# Nanobody mutations against a Trichoderma CHAD domain-containing protein

Target, a CHAD domain-containing protein from Trichoderma (possibly one domain of it): MSTQPTAAALTDRFSRAYAVLRQKRLVYLREASALQRQTEDPWLVSRGLREVAYELVRVSERLLHLRELMRDCRVDCGVLGEDMESLTLEIEDDFVRLMREAGEVSRGRGAGTQVHHFFWFYGHA

Starting nanobody, numbered sequentially along the chain: QVQLVESGGGLVQAGGSLRLSCAASGRTDSIAAMGWFRQAQGKEREFVATISSVLGITYYTNSVKGRFTISRDDATNTVYLQMNSLKPEDTAIYYCAAKSRGNRGTLTRPEGINYWGQGTQVTVSS

Structure prediction before any mutation:
């Protein structure tokens, strides 16, 4: 008798891994929100927001890896694959927003040409 | 506000290669991802490949993995689809597609797409 996992068992594993990554994104966004409520040191807030943005990049890279594993196992992704694609794009939107907000915090509210240089590096098409 | 123009389609023998191009113009800073769909005669438009604007993360439908490669040139706002080892079942009209930032939905379904090109015919003969 084969002991190899069934397609249903693999789909369940991949769904659970996706759920973990989706939750990690939510936790990081909550951390970013908490940092923005701090007013004591704008430099620390700005640095913290950038760190969260880069952790979100790691989440999107893990989503890509997970999708490649699903393909290699020949699992029919269906809705799960579509959810992963949408989440990846949501994370990219989060990244752009957090990097913009980090720049705004370090310069003070409403100020500075540094924002244009920052967006050029991360937000151009 | 975004215009997409495809080129590079044509007739090719099975086993051959083609490269499709899609130039984007207009408010290209609003594009979150670009990609390709295809529609064979009598069938629904189906997802082929997509590439995200920020990280360049690529996704492919299973039937083209290993044969097709999506890439982009940021300087010209152009996305390419390199199609190798072409098969007769790849015959279709290929459409460039773009998704706007902030909109919900998936890139793997036509309903999630905000902008379409005019389409370019790819025909693969035996």
């Amino acid at each position: 008798m084969s002991t190899q996992p069934t397609a249903a068992a693999l789909t369940d594993r991949f769904s659970r891994a996706y759920a973990v990554l989706r939750q990690k994104r939510l936790v990081y966004l909550r951390e970013a929100s908490a940092l923005q409520r701090q007013t004591e040191d704008p430099w620390l807030v700005s640095r913290g927001l950038r760190e969260v943005a880069y952790e979100l990049v790691r989440v999107s890279e893990r989503l890509l890896h997970l999708r490649e594993l699903m393909r290699d196992c020949r699992v029919d992704c269906g809705v799960l694959g579509e959810d992963m694609e949408s989440l990846t794009l949501e994370i990219e939107d989060d990244f752009v927003r957090l990097m913009r907000e980090a720049g705004e915090v370090s310069r003070g509210r409403g100020a500075g040409t540094q924002v244009h240089h920052f967006f050029w590096f991360y937000g151009h098409a | 506000q975004v215009q997409l123009v495809e080129s590079g389609g044509g007739l090719v023998q099975a086993g051959g290669s083609l490269r499709l191009s899609c130039a984007a113009s207009g408010r290209t800073d609003s594009i979150a991802a670009m990609g390709w769909f295809r529609q064979a005669q009598g069938k629904e438009r189906e997802f082929v490949a997509t590439i995200s604007s920020v990280l360049g993360i690529t996704y492919y439908t299973n039937s083209v993995k290993g044969r097709f490669t999506i890439s982009r040139d940021d300087a010209t706002n152009t996305v390419y689809l390199q199609m190798n080892s072409l098969k007769p079942e790849d015959t279709a009209i290929y459409y460039c597609a773009a998704k706007s930032r902030g909109n919900r939905g998936t890139l793997t379904r036509p309903e999630g797409i905000n902008y379409w090109g005019q389409g370019t015919q790819v025909t693969v003969s035996s």

Every structure and every effect on binding described here is computed, not measured.

## 1. T108F

Q: Does T108F strengthen or weaken the complex with the target?

A: It is predicted to weaken it, so the starting design remains the parent. Binder Thr108, in CDR3, only grazes target Arg67 and Glu82. With phenylalanine the nanobody cannot be placed reliably, perhaps because a bulky ring suits this charged patch poorly.

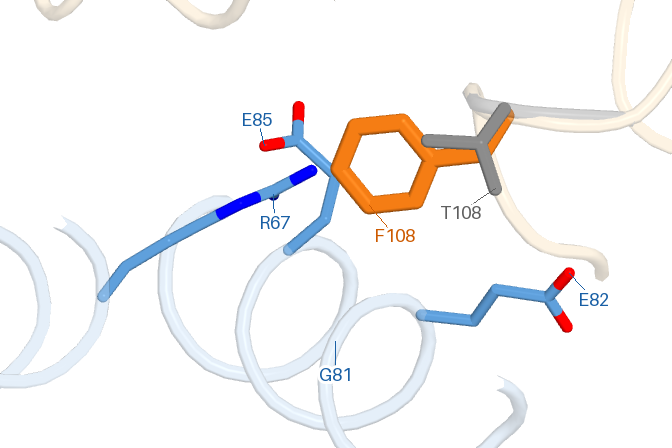
T108F overlaid on the parent's pose near target Arg67, Glu82 and Glu85, with the old side chain gray, the new one orange and target residues blue. Here and below, any dashes link polar atoms that lie close in one sampled model; some don't hold up in repeat predictions, and the text doesn't count them.

## 2. V54Y

Q: What happens to binding of the target when the binder carries V54Y?

A: Predicted binding stays about level, and the parent is kept. In CDR2, tyrosine preserves the backbone hydrogen bond to target Glu92 but rests against Val96 and Phe119 instead of Glu92. Gains elsewhere may be offset by losses, including the hydrogen bond from binder Tyr59 to target Thr88.

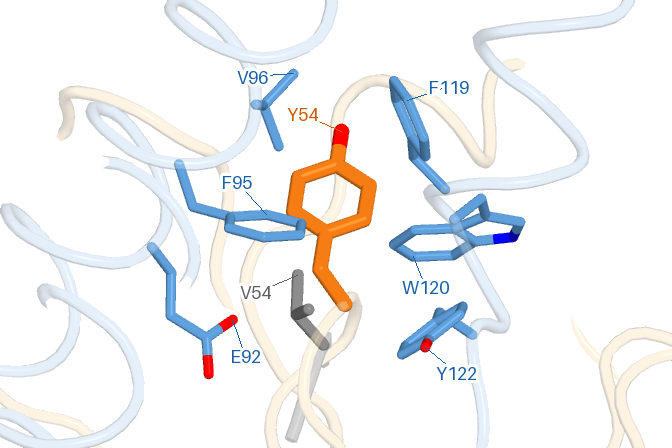
V54Y with target Glu92, Phe95, Val96 and Phe119.

## 3. L55M

Q: What does L55M do to the nanobody's binding?

A: It leaves modelled binding essentially unchanged and is not adopted. Although the pose shifts, methionine does what this CDR2 leucine does, touching target Val57 and Glu92 and hydrogen-bonding to Glu92 through its backbone. A flexible hydrophobic side chain of similar size seems an even trade.

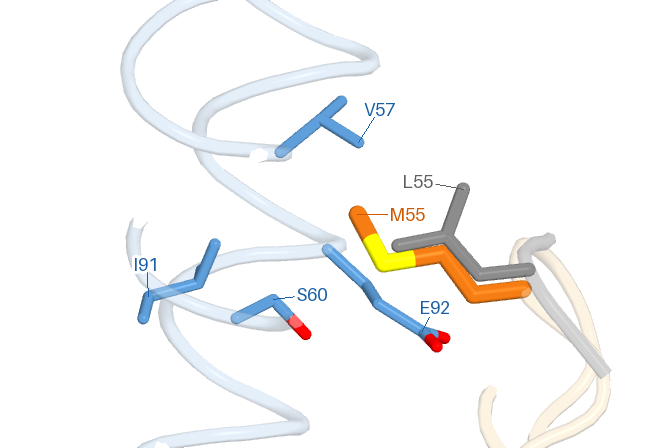
L55M with target Val57, Ser60, Ile91 and Glu92.

## 4. L107E

Q: Does the binder bind the target better with L107E?

A: No, it is predicted to bind worse, and the parent stays. Binder Leu107, in CDR3, lies against target Leu89, whereas the variant has no dependable pose. Putting a charge in place of a leucine-to-leucine contact plausibly costs hydrophobic packing, especially on such an acidic helix.

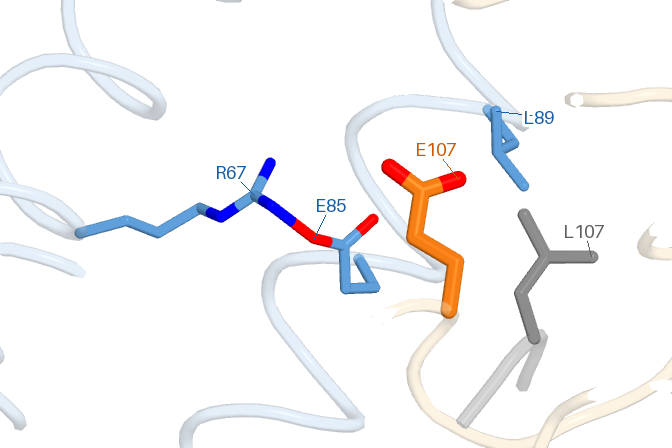
L107E with target Arg67, Glu85 and Leu89.

## 5. R104Y

Q: Does R104Y strengthen or weaken the complex?

A: It greatly strengthens the predicted complex, and this variant becomes the parent. Binder Arg104, in CDR3, has no stable partner. Tyrosine lies along target Ser86, Leu89, Glu90 and Asp93, hydrogen-bonding to Asp93 and, through its backbone, to Ser86. A ring with a polar tip probably suits this mix of hydrophobic and acidic surface.

The nanobody also repositions: its Tyr60 backbone and Asn62 gain hydrogen bonds to target Arg71, while its Tyr59 loses the bond to target Thr88.

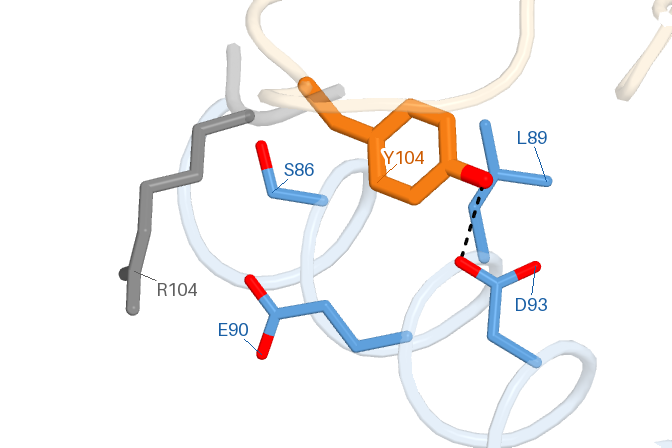
R104Y with target Ser86, Leu89, Glu90 and Asp93.

## 6. T108R

Q: What happens to binding when the new parent carries T108R?

A: Predicted binding deteriorates sharply, so threonine stays. In this parent, binder Thr108 touches and hydrogen-bonds to target Glu85. Arginine forms a salt bridge with that glutamate and reaches target Glu82, but the pose moves, parting binder Val54 from target Val96 and binder Ile57 from target Leu64. Accommodating the long side chain may cost more than the salt bridge returns.

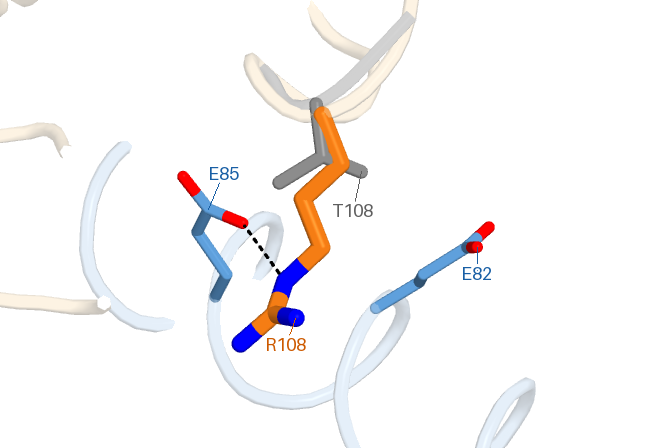
T108R with target Glu82 and Glu85, the parent overlaid on the variant's pose.

## 7. S52D

Q: What does S52D do to binding?

A: It severely impairs computed binding and is dropped. Binder Ser52, in CDR2, hydrogen-bonds to target Glu92, while the aspartate variant finds no convincing placement. Repulsion between neighbouring carboxylates is a likely cause.

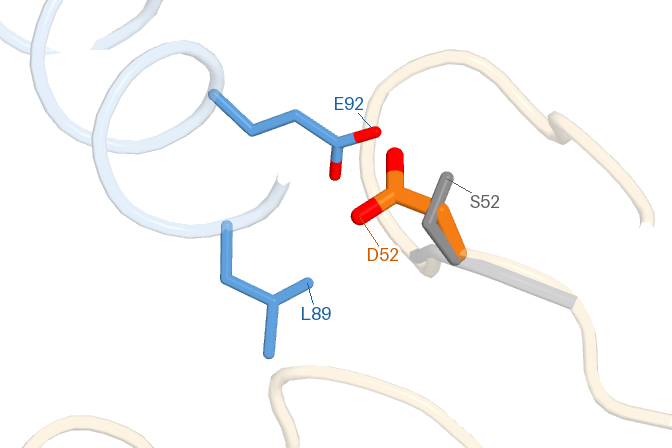
S52D overlaid on the parent's pose, with target Leu89 and Glu92.

## 8. G105L

Q: Does the nanobody bind better with G105L?

A: No, it is expected to bind far worse, and the parent is retained. Binder Gly105, in CDR3, just brushes target Glu82, Glu85 and Ser86. With leucine the pose is uncertain, so contacts offer little explanation. The loop may need glycine's small size or backbone freedom.

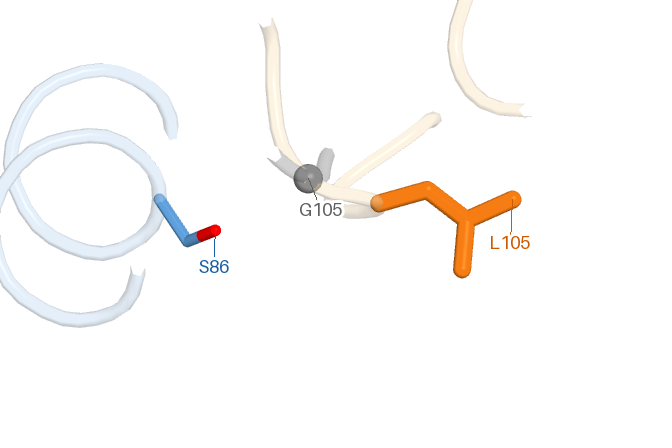
G105L with target Ser86.

## 9. S52L

Q: Does S52L strengthen or weaken the complex?

A: It strengthens the modelled complex and joins R104Y in the parent. Leucine gives up serine's hydrogen bond to target Glu92 and packs against that residue instead. Binder Tyr59 regains its hydrogen bond to target Thr88, and framework Lys65 forms a salt bridge with target Glu68, though some packing is lost elsewhere. Nonpolar contact with the glutamate's carbon chain, together with these adjustments, apparently outweighs the lost bond.

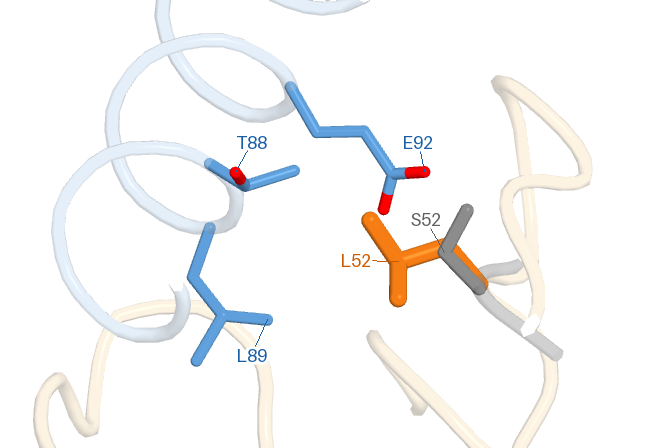
S52L with target Thr88, Leu89 and Glu92.

## 10. T108R

Q: What happens to binding when T108R is added to the S52L+R104Y parent?

A: Predicted binding again falls steeply, and the mutation is left out. Arginine replaces threonine's hydrogen bond to target Glu85 with a salt bridge, but also approaches the positive charge of target Arg67. The pose shifts, and binder Val54, Leu55 and Ile57 each lose packing. Taken with T108F, this suggests that the position has little room for a large residue.

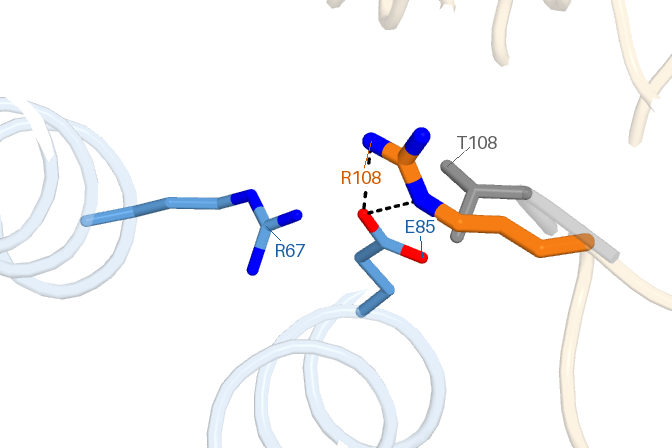
T108R with target Arg67 and Glu85.

## 11. L55N

Q: What does L55N do to binding?

A: It strongly impairs predicted binding, so leucine stays. Binder Leu55 now sits against target Glu92 and Phe95, with a backbone hydrogen bond to Glu92. Asparagine exchanges these for contact with target Val57 and a hydrogen bond to Ser60. A small polar amide is probably a poor substitute for hydrophobic packing against phenylalanine.

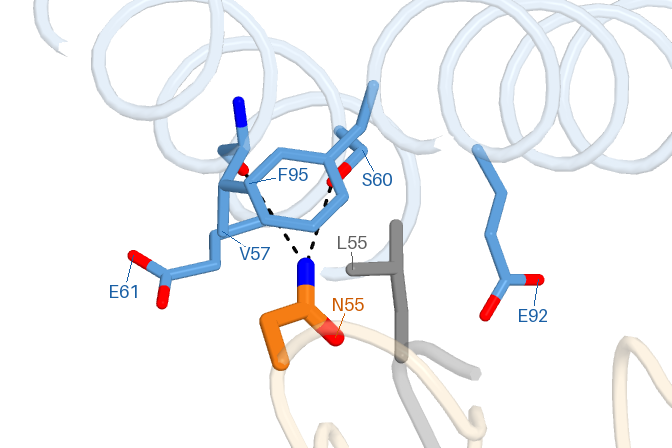
L55N with target Val57, Ser60, Glu92 and Phe95.

## 12. L55Y

Q: Does the binder bind the target better with L55Y?

A: No, computed binding is much worse, and the parent is unchanged. Tyrosine keeps leucine's contacts and adds target Val57, Ser60 and Ile91. However, binder Tyr59 and Gly102 lose their hydrogen bonds to target Thr88 and Asp93, respectively, and binder Arg101 loses its salt bridge to target Glu92. The larger ring may fit locally only by disturbing the rest of the interface.

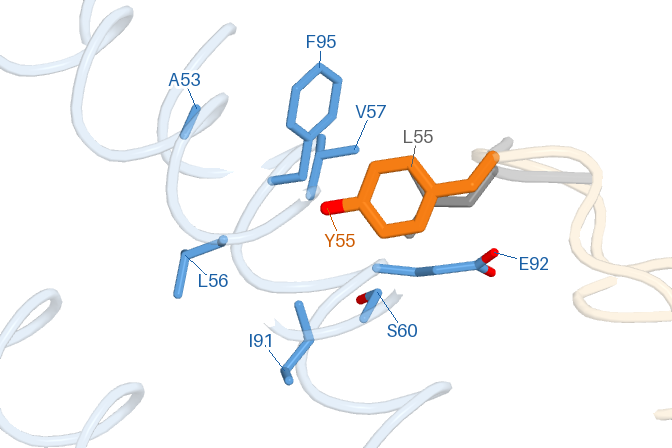
L55Y with target Val57, Ser60, Ile91, Glu92 and Phe95.

## 13. Y59N

Q: Does Y59N strengthen or weaken the complex?

A: It weakens the predicted complex and is not kept. Binder Tyr59, in CDR2, packs against target Arg67 and Glu85 and hydrogen-bonds to Thr88. Asparagine instead touches target Leu64 and bonds to Arg71, while binder Lys65 loses its salt bridge to target Glu68. The shorter side chain seems unable to span the target's helices as tyrosine does.

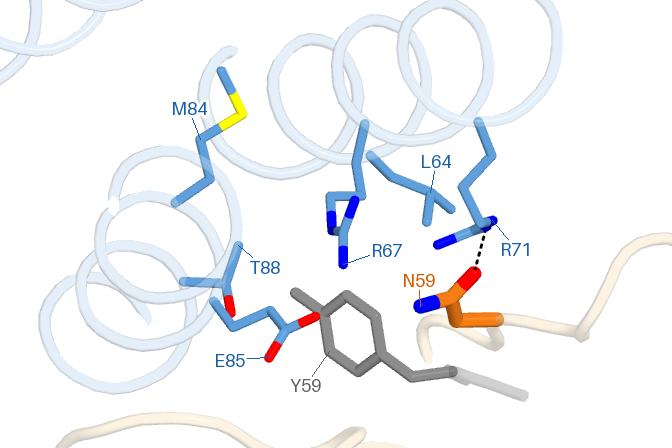
Y59N with target Leu64, Arg67, Arg71, Glu85 and Thr88.

## 14. A32S

Q: What happens to binding when the nanobody carries A32S?

A: Binding is predicted to improve, and the parent becomes A32S+S52L+R104Y. In CDR1, alanine only skims target Leu89 and Glu92, and serine adds just a faint contact with Asp93, which hardly explains the gain. The effect may be indirect, since binder Leu55 now packs against target Ile91 and binder Arg101 against target Glu92.

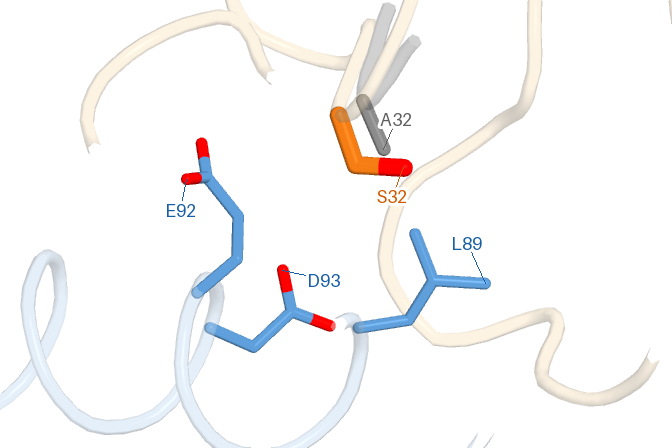
A32S with target Leu89, Glu92 and Asp93.

## 15. G102A

Q: What does G102A do to binding?

A: It greatly impairs modelled binding, so glycine is retained. The backbone of binder Gly102, in CDR3, hydrogen-bonds to target Asp93, whereas alanine makes no lasting contact. Binder Val54, Leu55 and Asn62 also lose interactions. Even a methyl group may disfavor the loop shape that presents this backbone to the target.

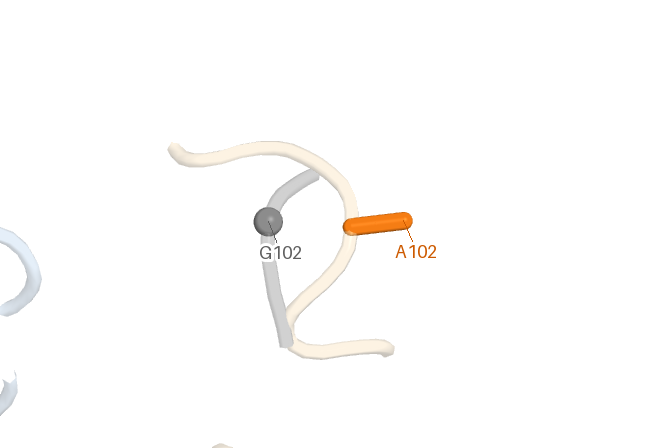
G102A with the parent overlaid on the variant's pose and no target residue near enough to draw.

## 16. Y104V

Q: Does the nanobody bind better with Y104V?

A: No, it is predicted to bind far worse, and the parent stands. Binder Tyr104 covers target Leu89, Glu90 and Asp93 and hydrogen-bonds to Asp93. Valine, like the original arginine, finds no consistent partner. This suggests that the site rewards tyrosine's reach, flat ring and hydroxyl rather than hydrophobicity alone.

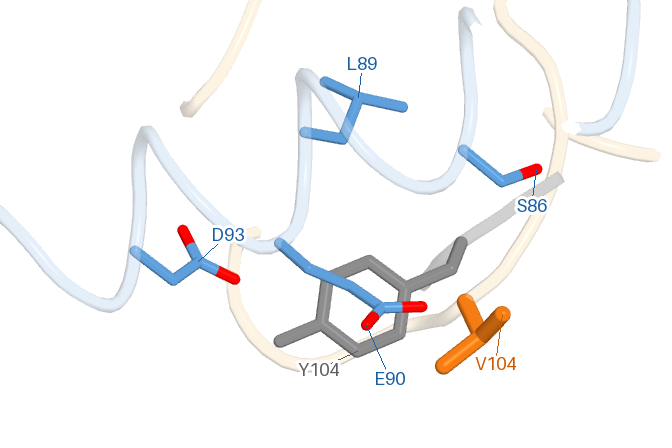
Y104V with target Ser86, Leu89, Glu90 and Asp93.

## The best design and what the target favors

The best design is A32S+S52L+R104Y, which has a confidently modelled interface and is predicted to bind far better than the starting nanobody.

Its sequence: QVQLVESGGGLVQAGGSLRLSCAASGRTDSISAMGWFRQAQGKEREFVATILSVLGITYYTNSVKGRFTISRDDATNTVYLQMNSLKPEDTAIYYCAAKSRGNYGTLTRPEGINYWGQGTQVTVSS

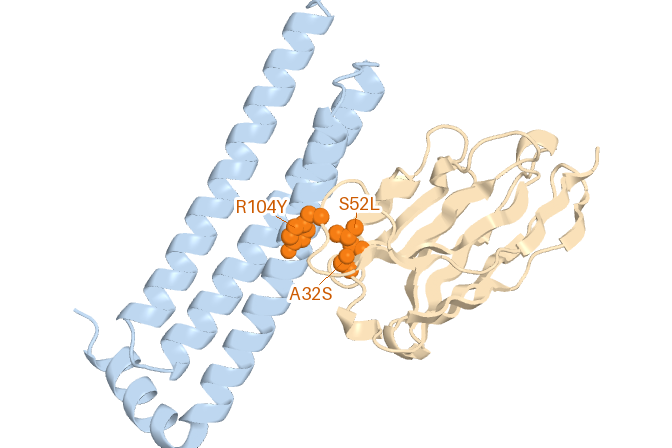
The final complex, with the target pale blue, the binder pale orange and the side chains of A32S+S52L+R104Y as orange spheres.

The predictions favor a binder that follows the target's acidic helical surface from Glu82 to Val96. In CDR3, they favor tyrosine at 104 against target Leu89 and Asp93, hydrophobic Leu107 against target Leu89, and small, polar Thr108 bonded to target Glu85. Binder Arg101 forms salt bridges with target Glu92 and Asp93, as binder Arg109 does with target Glu82, though no variant tests these arginines. Glycine is preferred at binder positions 102 and 105.

In CDR2, the predictions favor leucine at 52 beside target Glu92, a medium-sized hydrophobic residue at 55, and tyrosine at 59 reaching target Thr88. Binder position 54 accepts valine or tyrosine in the starting design, and serine at 32 in CDR1 seems to help indirectly.

On the binder, the predictions argue against acidic residues at 52 or 107, bulk at 108, asparagine or tyrosine at 55, shorter side chains at 59 or 104, and replacing Gly102 or Gly105. A new local contact appears worthwhile only when it outweighs what is lost across the rest of the interface.